Side-chain replacements in a minibinder against a bacterial sigma factor

A binder at this site must cover a largely helical surface on which hydrocarbon side chains lie close to polar and charged ones. Burying the former is generally favourable, whereas taking water from the latter carries a cost unless new partners are supplied. The target is an RNA polymerase sigma factor from Eubacteriales, possibly a single domain of it, and the binder has 63 residues. All structures and outcomes described here are model predictions, untested by experiment.

Target sequence: MMECDLILQAQNGNTEAMNRLIIHYYPMVFAFFYRNTNQYHQSKDLTQEVFIKMVVAISKYRPQSKFKSWLFTIASNHLKNYYRSRSRHPEPAELEENIPASFDEAEEIAVRNDIRDALLELPREQKEVIILHYYQEFSFREIAEITGENESTLKARARYGLNKLRSKWGGS

Starting binder sequence: MEEIAKYKSKDGFITLFLAKQNGTYYLYVLKSDKHNNASLTQYVITKEAAKAFKEFIKKLKKL

The binder presents four strands to the target. Its Phe17 and Tyr28 lie against the target's Val55, its Leu30 and Leu40 against Ile22, and its Lys6 and Lys8 pair with Glu49. Each variant is compared with the reference, the best design up to that point, which is initially the starting binder. Replacements always refer to the binder.

A38P alters a fourth-strand alanine that rests on the target's Tyr26. The modelled interface deteriorates. Proline reaches Ile22 and Ile23 as well, but it lacks a backbone amide hydrogen and probably suits the strand poorly.

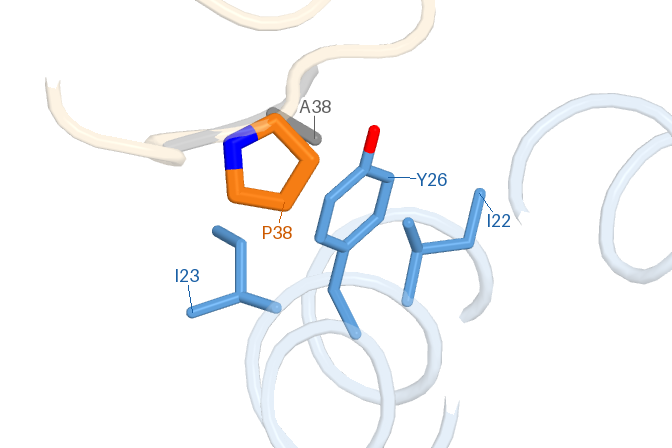
A38P beside the target's Ile22, Ile23 and Tyr26, with the old side chain in gray, the new one in orange and target residues in blue. Here and below, any dashes link polar atoms that lie close in one sampled model; the text goes by what most predictions agree on, which may be fewer bonds.

A52E places a charge in the binder's helix, where Ala52 has no lasting contact with the target. The variant is far less likely to bind, by the model, and yields no reliable pose. Interface contacts do not explain this; glutamate may disturb the binder's own fold.

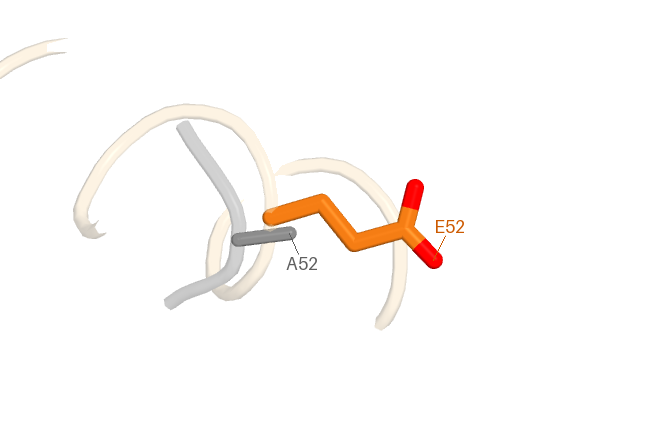
A52E, with no target residue near enough to be drawn.

G12A adds a methyl group to a loop glycine that only grazes the target's Lys44 and Gln48. The modelled interface improves, and this variant becomes the reference. Ala12 makes no persistent contact itself, but elsewhere the binder's Leu30 gains the target's Phe51 and its Gln21 hydrogen-bonds to the Val55 backbone, while the Lys8 salt bridge is lost. The benefit may be indirect, through a stiffer loop.

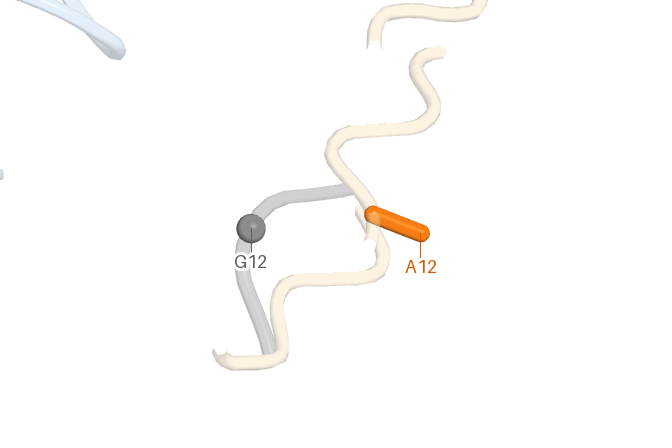
G12A, with the old binder laid onto the new pose and no target residue close enough to be drawn.

F17L removes the second-strand aromatic ring that covers the target's Ile52 and Val55. It is predicted to weaken binding greatly. Leucine retains only Ile52, and the Gln21 hydrogen bond disappears, suggesting that the broader ring is needed to span this patch.

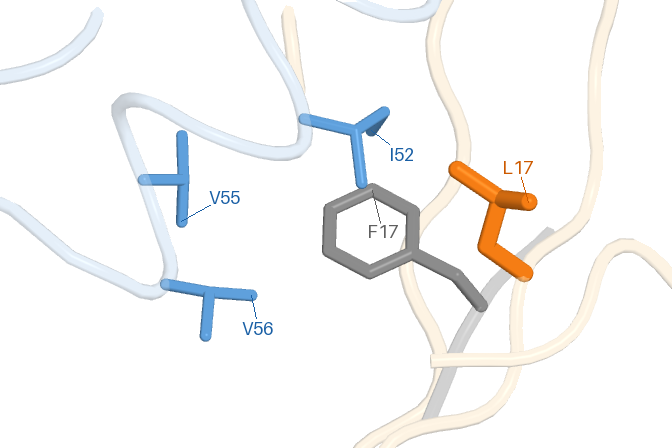
F17L with the target's Ile52, Val55 and Val56.

L30H changes the third-strand leucine that lies against the target's Ile22, Gln48 and Phe51. The result is far inferior by the score. No dependable pose emerges, plausibly because a polar imidazole is costly to bury among these mostly nonpolar neighbours.

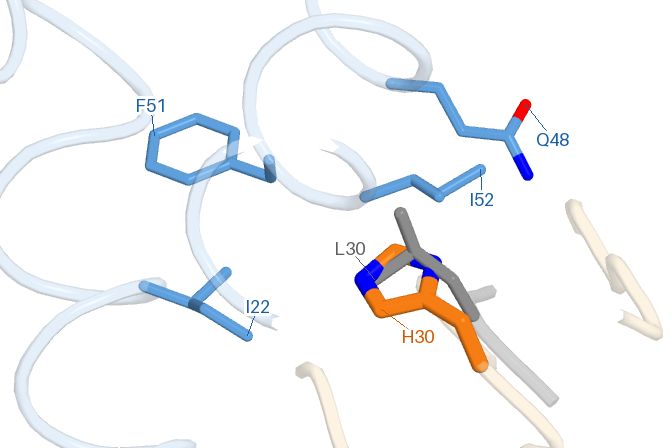
L30H with the target's Ile22, Gln48, Phe51 and Ile52.

A38L enlarges the alanine that meets the target's Tyr26. The modelled interface deteriorates sharply. Leucine adds contact with Ile22, but the binder's Leu30 loses Ile22 and Phe51, and its Ser32 no longer hydrogen-bonds to Tyr26. The extra bulk appears to displace neighbouring contacts.

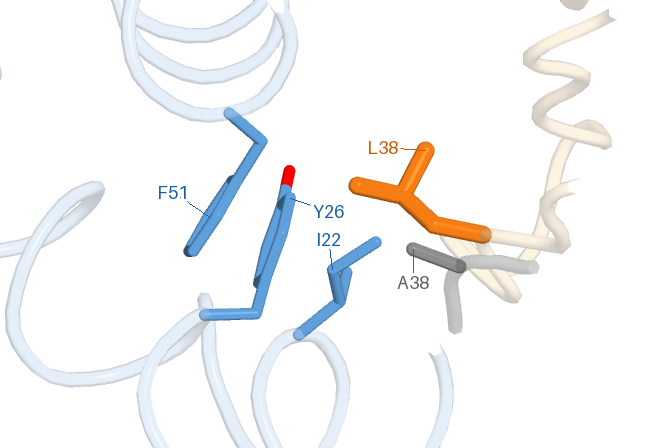
A38L with the target's Ile22, Tyr26 and Phe51.

F17N substitutes a small amide for the ring over the target's Ile52 and Val55. By the model, binding becomes much less likely, and the binder cannot be placed with confidence. Asparagine presumably offers too little nonpolar surface to these aliphatic side chains.

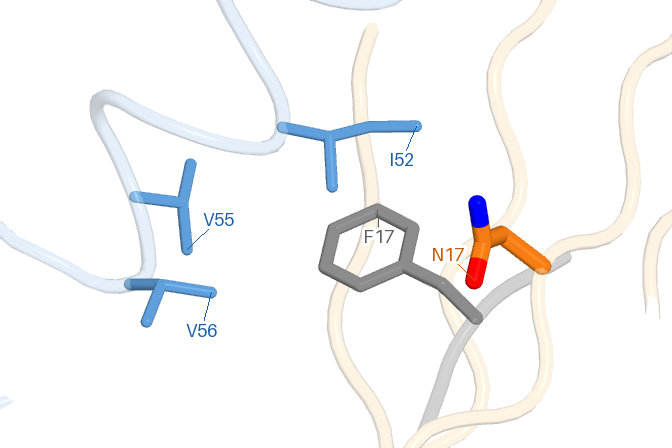
F17N with the target's Ile52, Val55 and Val56.

A38G deletes the methyl group that touches the target's Tyr26. This variant is inferior by the score. Glycine makes only glancing contacts, and the binder's Asn36 loses its packing against Tyr26 and Pro27. The methyl group probably both fills space and steadies the strand.

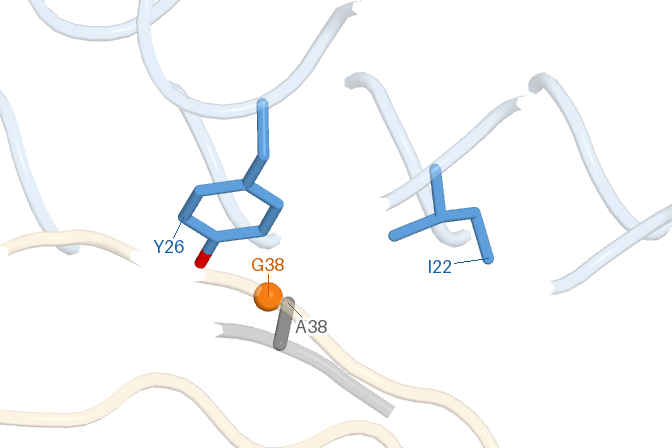
A38G with the target's Ile22 and Tyr26.

N36Q lengthens a fourth-strand amide that lies on the target's Tyr26, Pro27 and Phe30 and hydrogen-bonds to Lys44. The modelled interface is about as good as before, and the reference stands. Glutamine keeps the packing without the hydrogen bond, which suggests some latitude here.

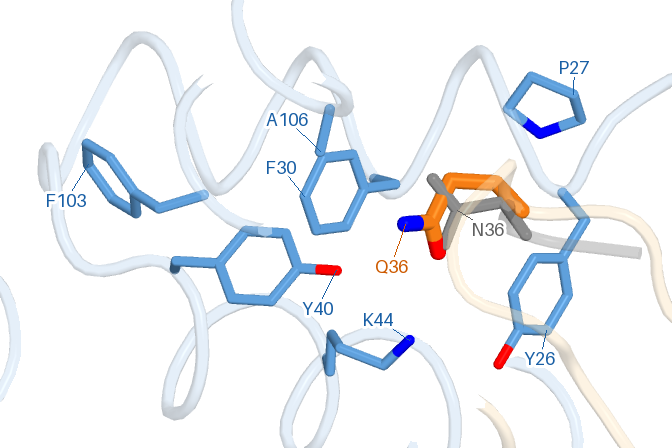
N36Q with the target's Tyr26, Pro27, Phe30 and Lys44 among its neighbours.

Q42M replaces the fourth-strand glutamine that hydrogen-bonds to the target's Thr15. It is predicted to weaken binding. Methionine merely brushes Gly13 and Thr15, so a polar interaction seems to be surrendered for little packing in return.

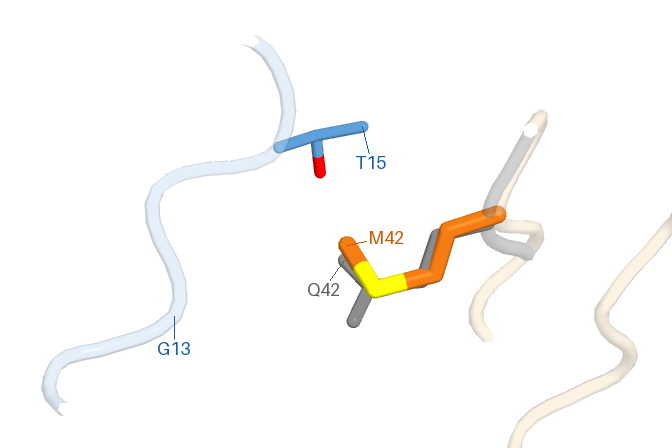
Q42M with the target's Gly13 and Thr15.

S32T adds a methyl branch to the third-strand serine that both touches and hydrogen-bonds to the target's Tyr26. The modelled interface deteriorates. Threonine stays against Tyr26 but bonds to Gln48 instead, while the binder's Leu30 loses Ile22 and its Asp33 loses a backbone hydrogen bond to Lys44. The branch may crowd this position.

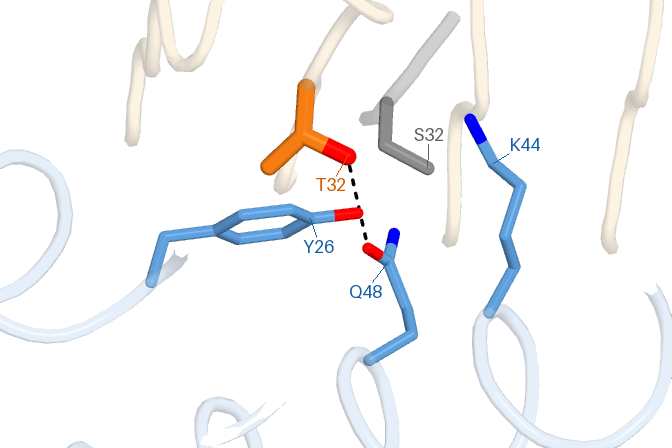
S32T with the target's Tyr26, Lys44 and Gln48.

S32D puts a carboxylate in place of the same hydroxyl beside the target's Tyr26. The variant is less likely to bind, by the model. Aspartate preserves the hydrogen bond and forms a salt bridge with Lys44, although the binder's Leu30 loses Phe51. The ion pair may not repay the cost of accommodating a larger, charged group.

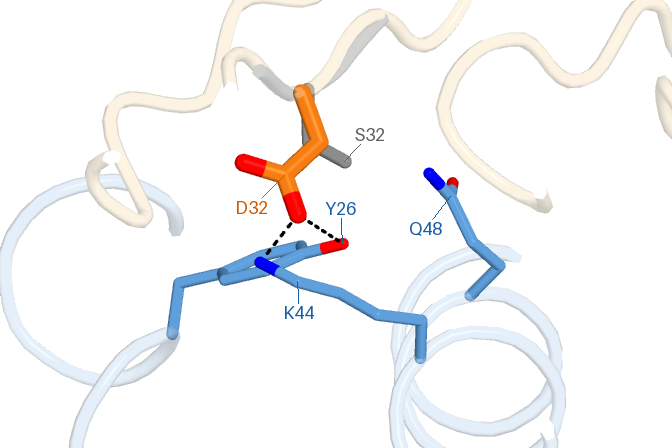
S32D with the target's Tyr26, Lys44 and Gln48.

A38S adds a hydroxyl to the alanine facing the target's Tyr26. A large weakening of binding is predicted, with no trustworthy pose. Since the change in size is modest, the likelier cause is a polar group in a nonpolar space.

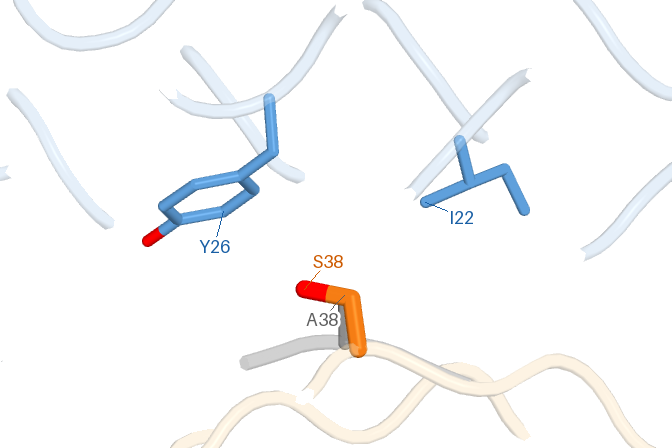
A38S with the target's Ile22 and Tyr26.

L30Y introduces a phenol where leucine contacts the target's Ile22, Gln48 and Phe51. The modelled interface deteriorates severely, and the pose is uncertain. Like histidine, tyrosine is rigid and partly polar, and it probably cannot fit where leucine does.

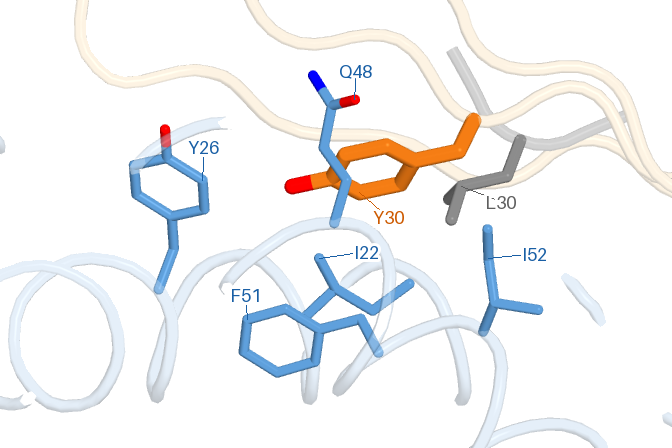
L30Y with the target's Ile22, Tyr26, Gln48, Phe51 and Ile52.

S32A removes the hydroxyl through which serine hydrogen-bonds to the target's Tyr26. The variant is superior by the score and becomes the reference, carrying G12A with it. Alanine still rests on Tyr26, and the binder's Lys8 regains its salt bridge to Glu49 and touches Asp45, though the Gln21 hydrogen bond is lost. Taken with threonine and aspartate, this suggests that a small nonpolar group is worth more here than a hydrogen bond.

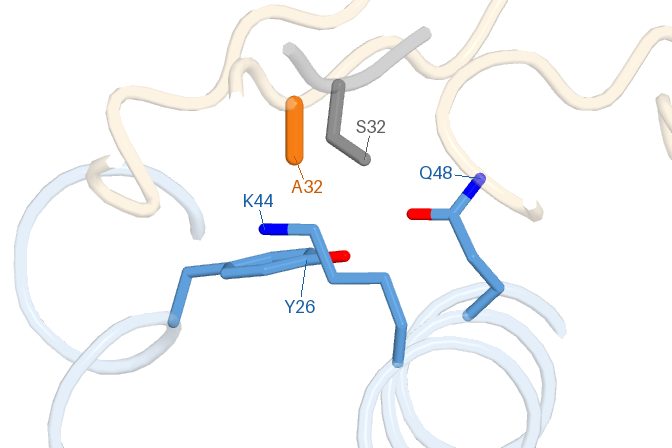
S32A with the target's Tyr26, Lys44 and Gln48.

F17L, now in the background containing Ala32, again removes the ring from the target's Ile52 and Val55. The modelled interface deteriorates relative to this reference. Leucine touches Ile52 and Val56 but once more misses Val55, consistent with a need for the ring's reach.

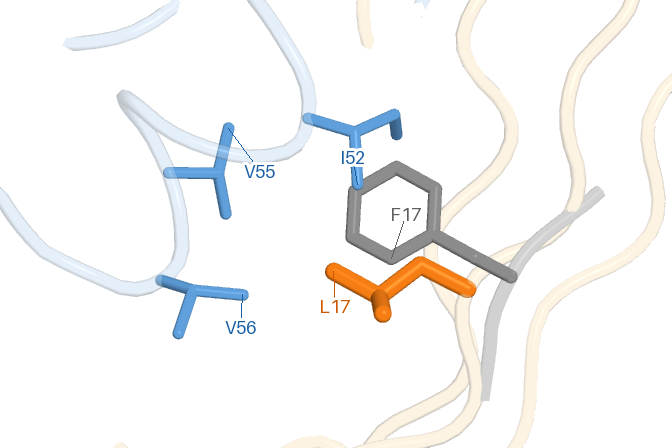
F17L in the Ala32 background, with the target's Ile52, Val55 and Val56.

A38P is likewise repeated, at the alanine that still contacts the target's Tyr26. It is predicted to weaken binding. Proline again adds Ile22 and Ile23, but the binder's Leu30 loses its backbone hydrogen bond to Gln48 and its Asn36 leaves Pro27, as might follow from a distorted strand.

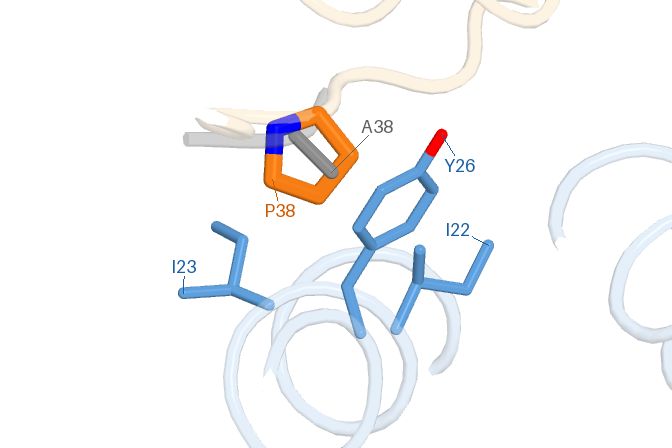
A38P in the Ala32 background, with the target's Ile22, Ile23 and Tyr26.

K31T changes a third-strand lysine with no sustained target contact. By the model, this variant is less likely to bind. Threonine makes no sustained contact either, yet the binder's Lys8 loses Glu49 and its Ala12 loses Lys44. The effect appears indirect, and its cause is unclear.

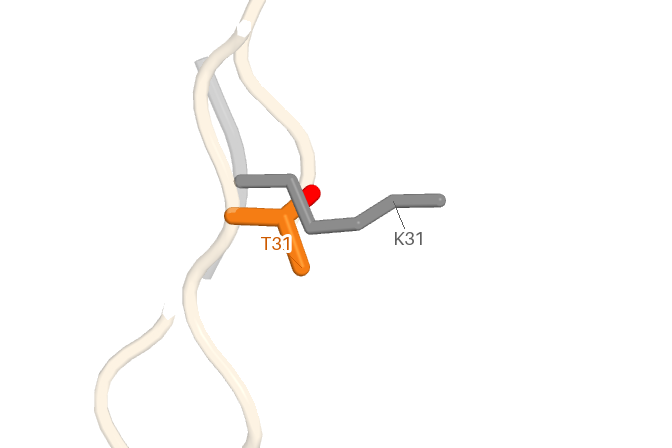
K31T, with no target residue near enough to be drawn.

K6S shortens the first-strand lysine that forms a salt bridge with the target's Glu49. The result is inferior by the score. Serine only skims Ile52, and the loss of the ion pair is the simplest explanation.

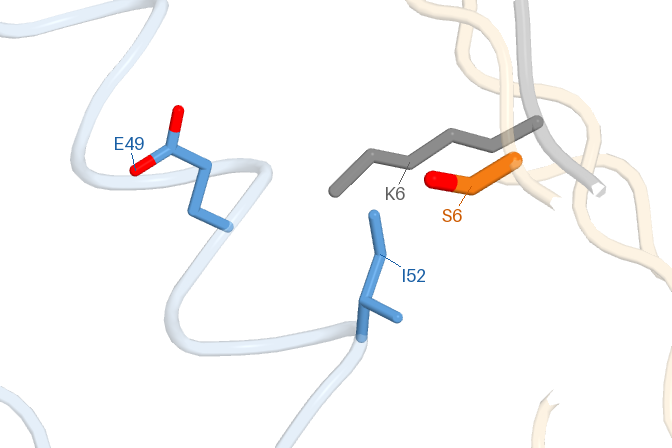
K6S with the target's Glu49 and Ile52.

The best design overall therefore combines G12A and S32A. It is far superior to the starting binder by the score, and its interface is predicted with confidence.

Final binder sequence: MEEIAKYKSKDAFITLFLAKQNGTYYLYVLKADKHNNASLTQYVITKEAAKAFKEFIKKLKKL

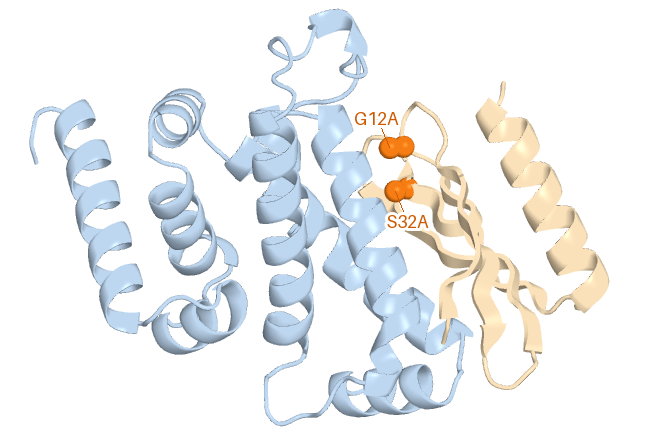
The whole final complex, with the target in pale blue, the binder in pale orange and the side chains that differ from the start as orange spheres.

The predictions favour a binder with closely fitted nonpolar side chains at the centre of this site. Phenylalanine at binder position 17 spans the target's Ile52 and Val55, and leucine at 30 fits against Ile22, Gln48 and Phe51. Beside the target's Tyr26, alanine is preferred at both 32 and 38. Alanine also surpasses glycine at loop position 12, where it ultimately touches Lys44 and Asp45. Around this centre the model favours polar partners: lysine at 6 for the target's Glu49, supported by the unvaried Lys8, and glutamine at 42 for Thr15, while either amide serves at 36.

The predictions disfavour smaller side chains at 17, polar rings at 30, larger polar groups at 32, and added bulk, a hydroxyl, glycine or proline at 38. They also favour retaining the binder's Lys31 and Ala52, although neither holds a steady contact with the target. An added contact or salt bridge is thus no assurance of a better modelled interface, particularly when neighbouring contacts are lost with it.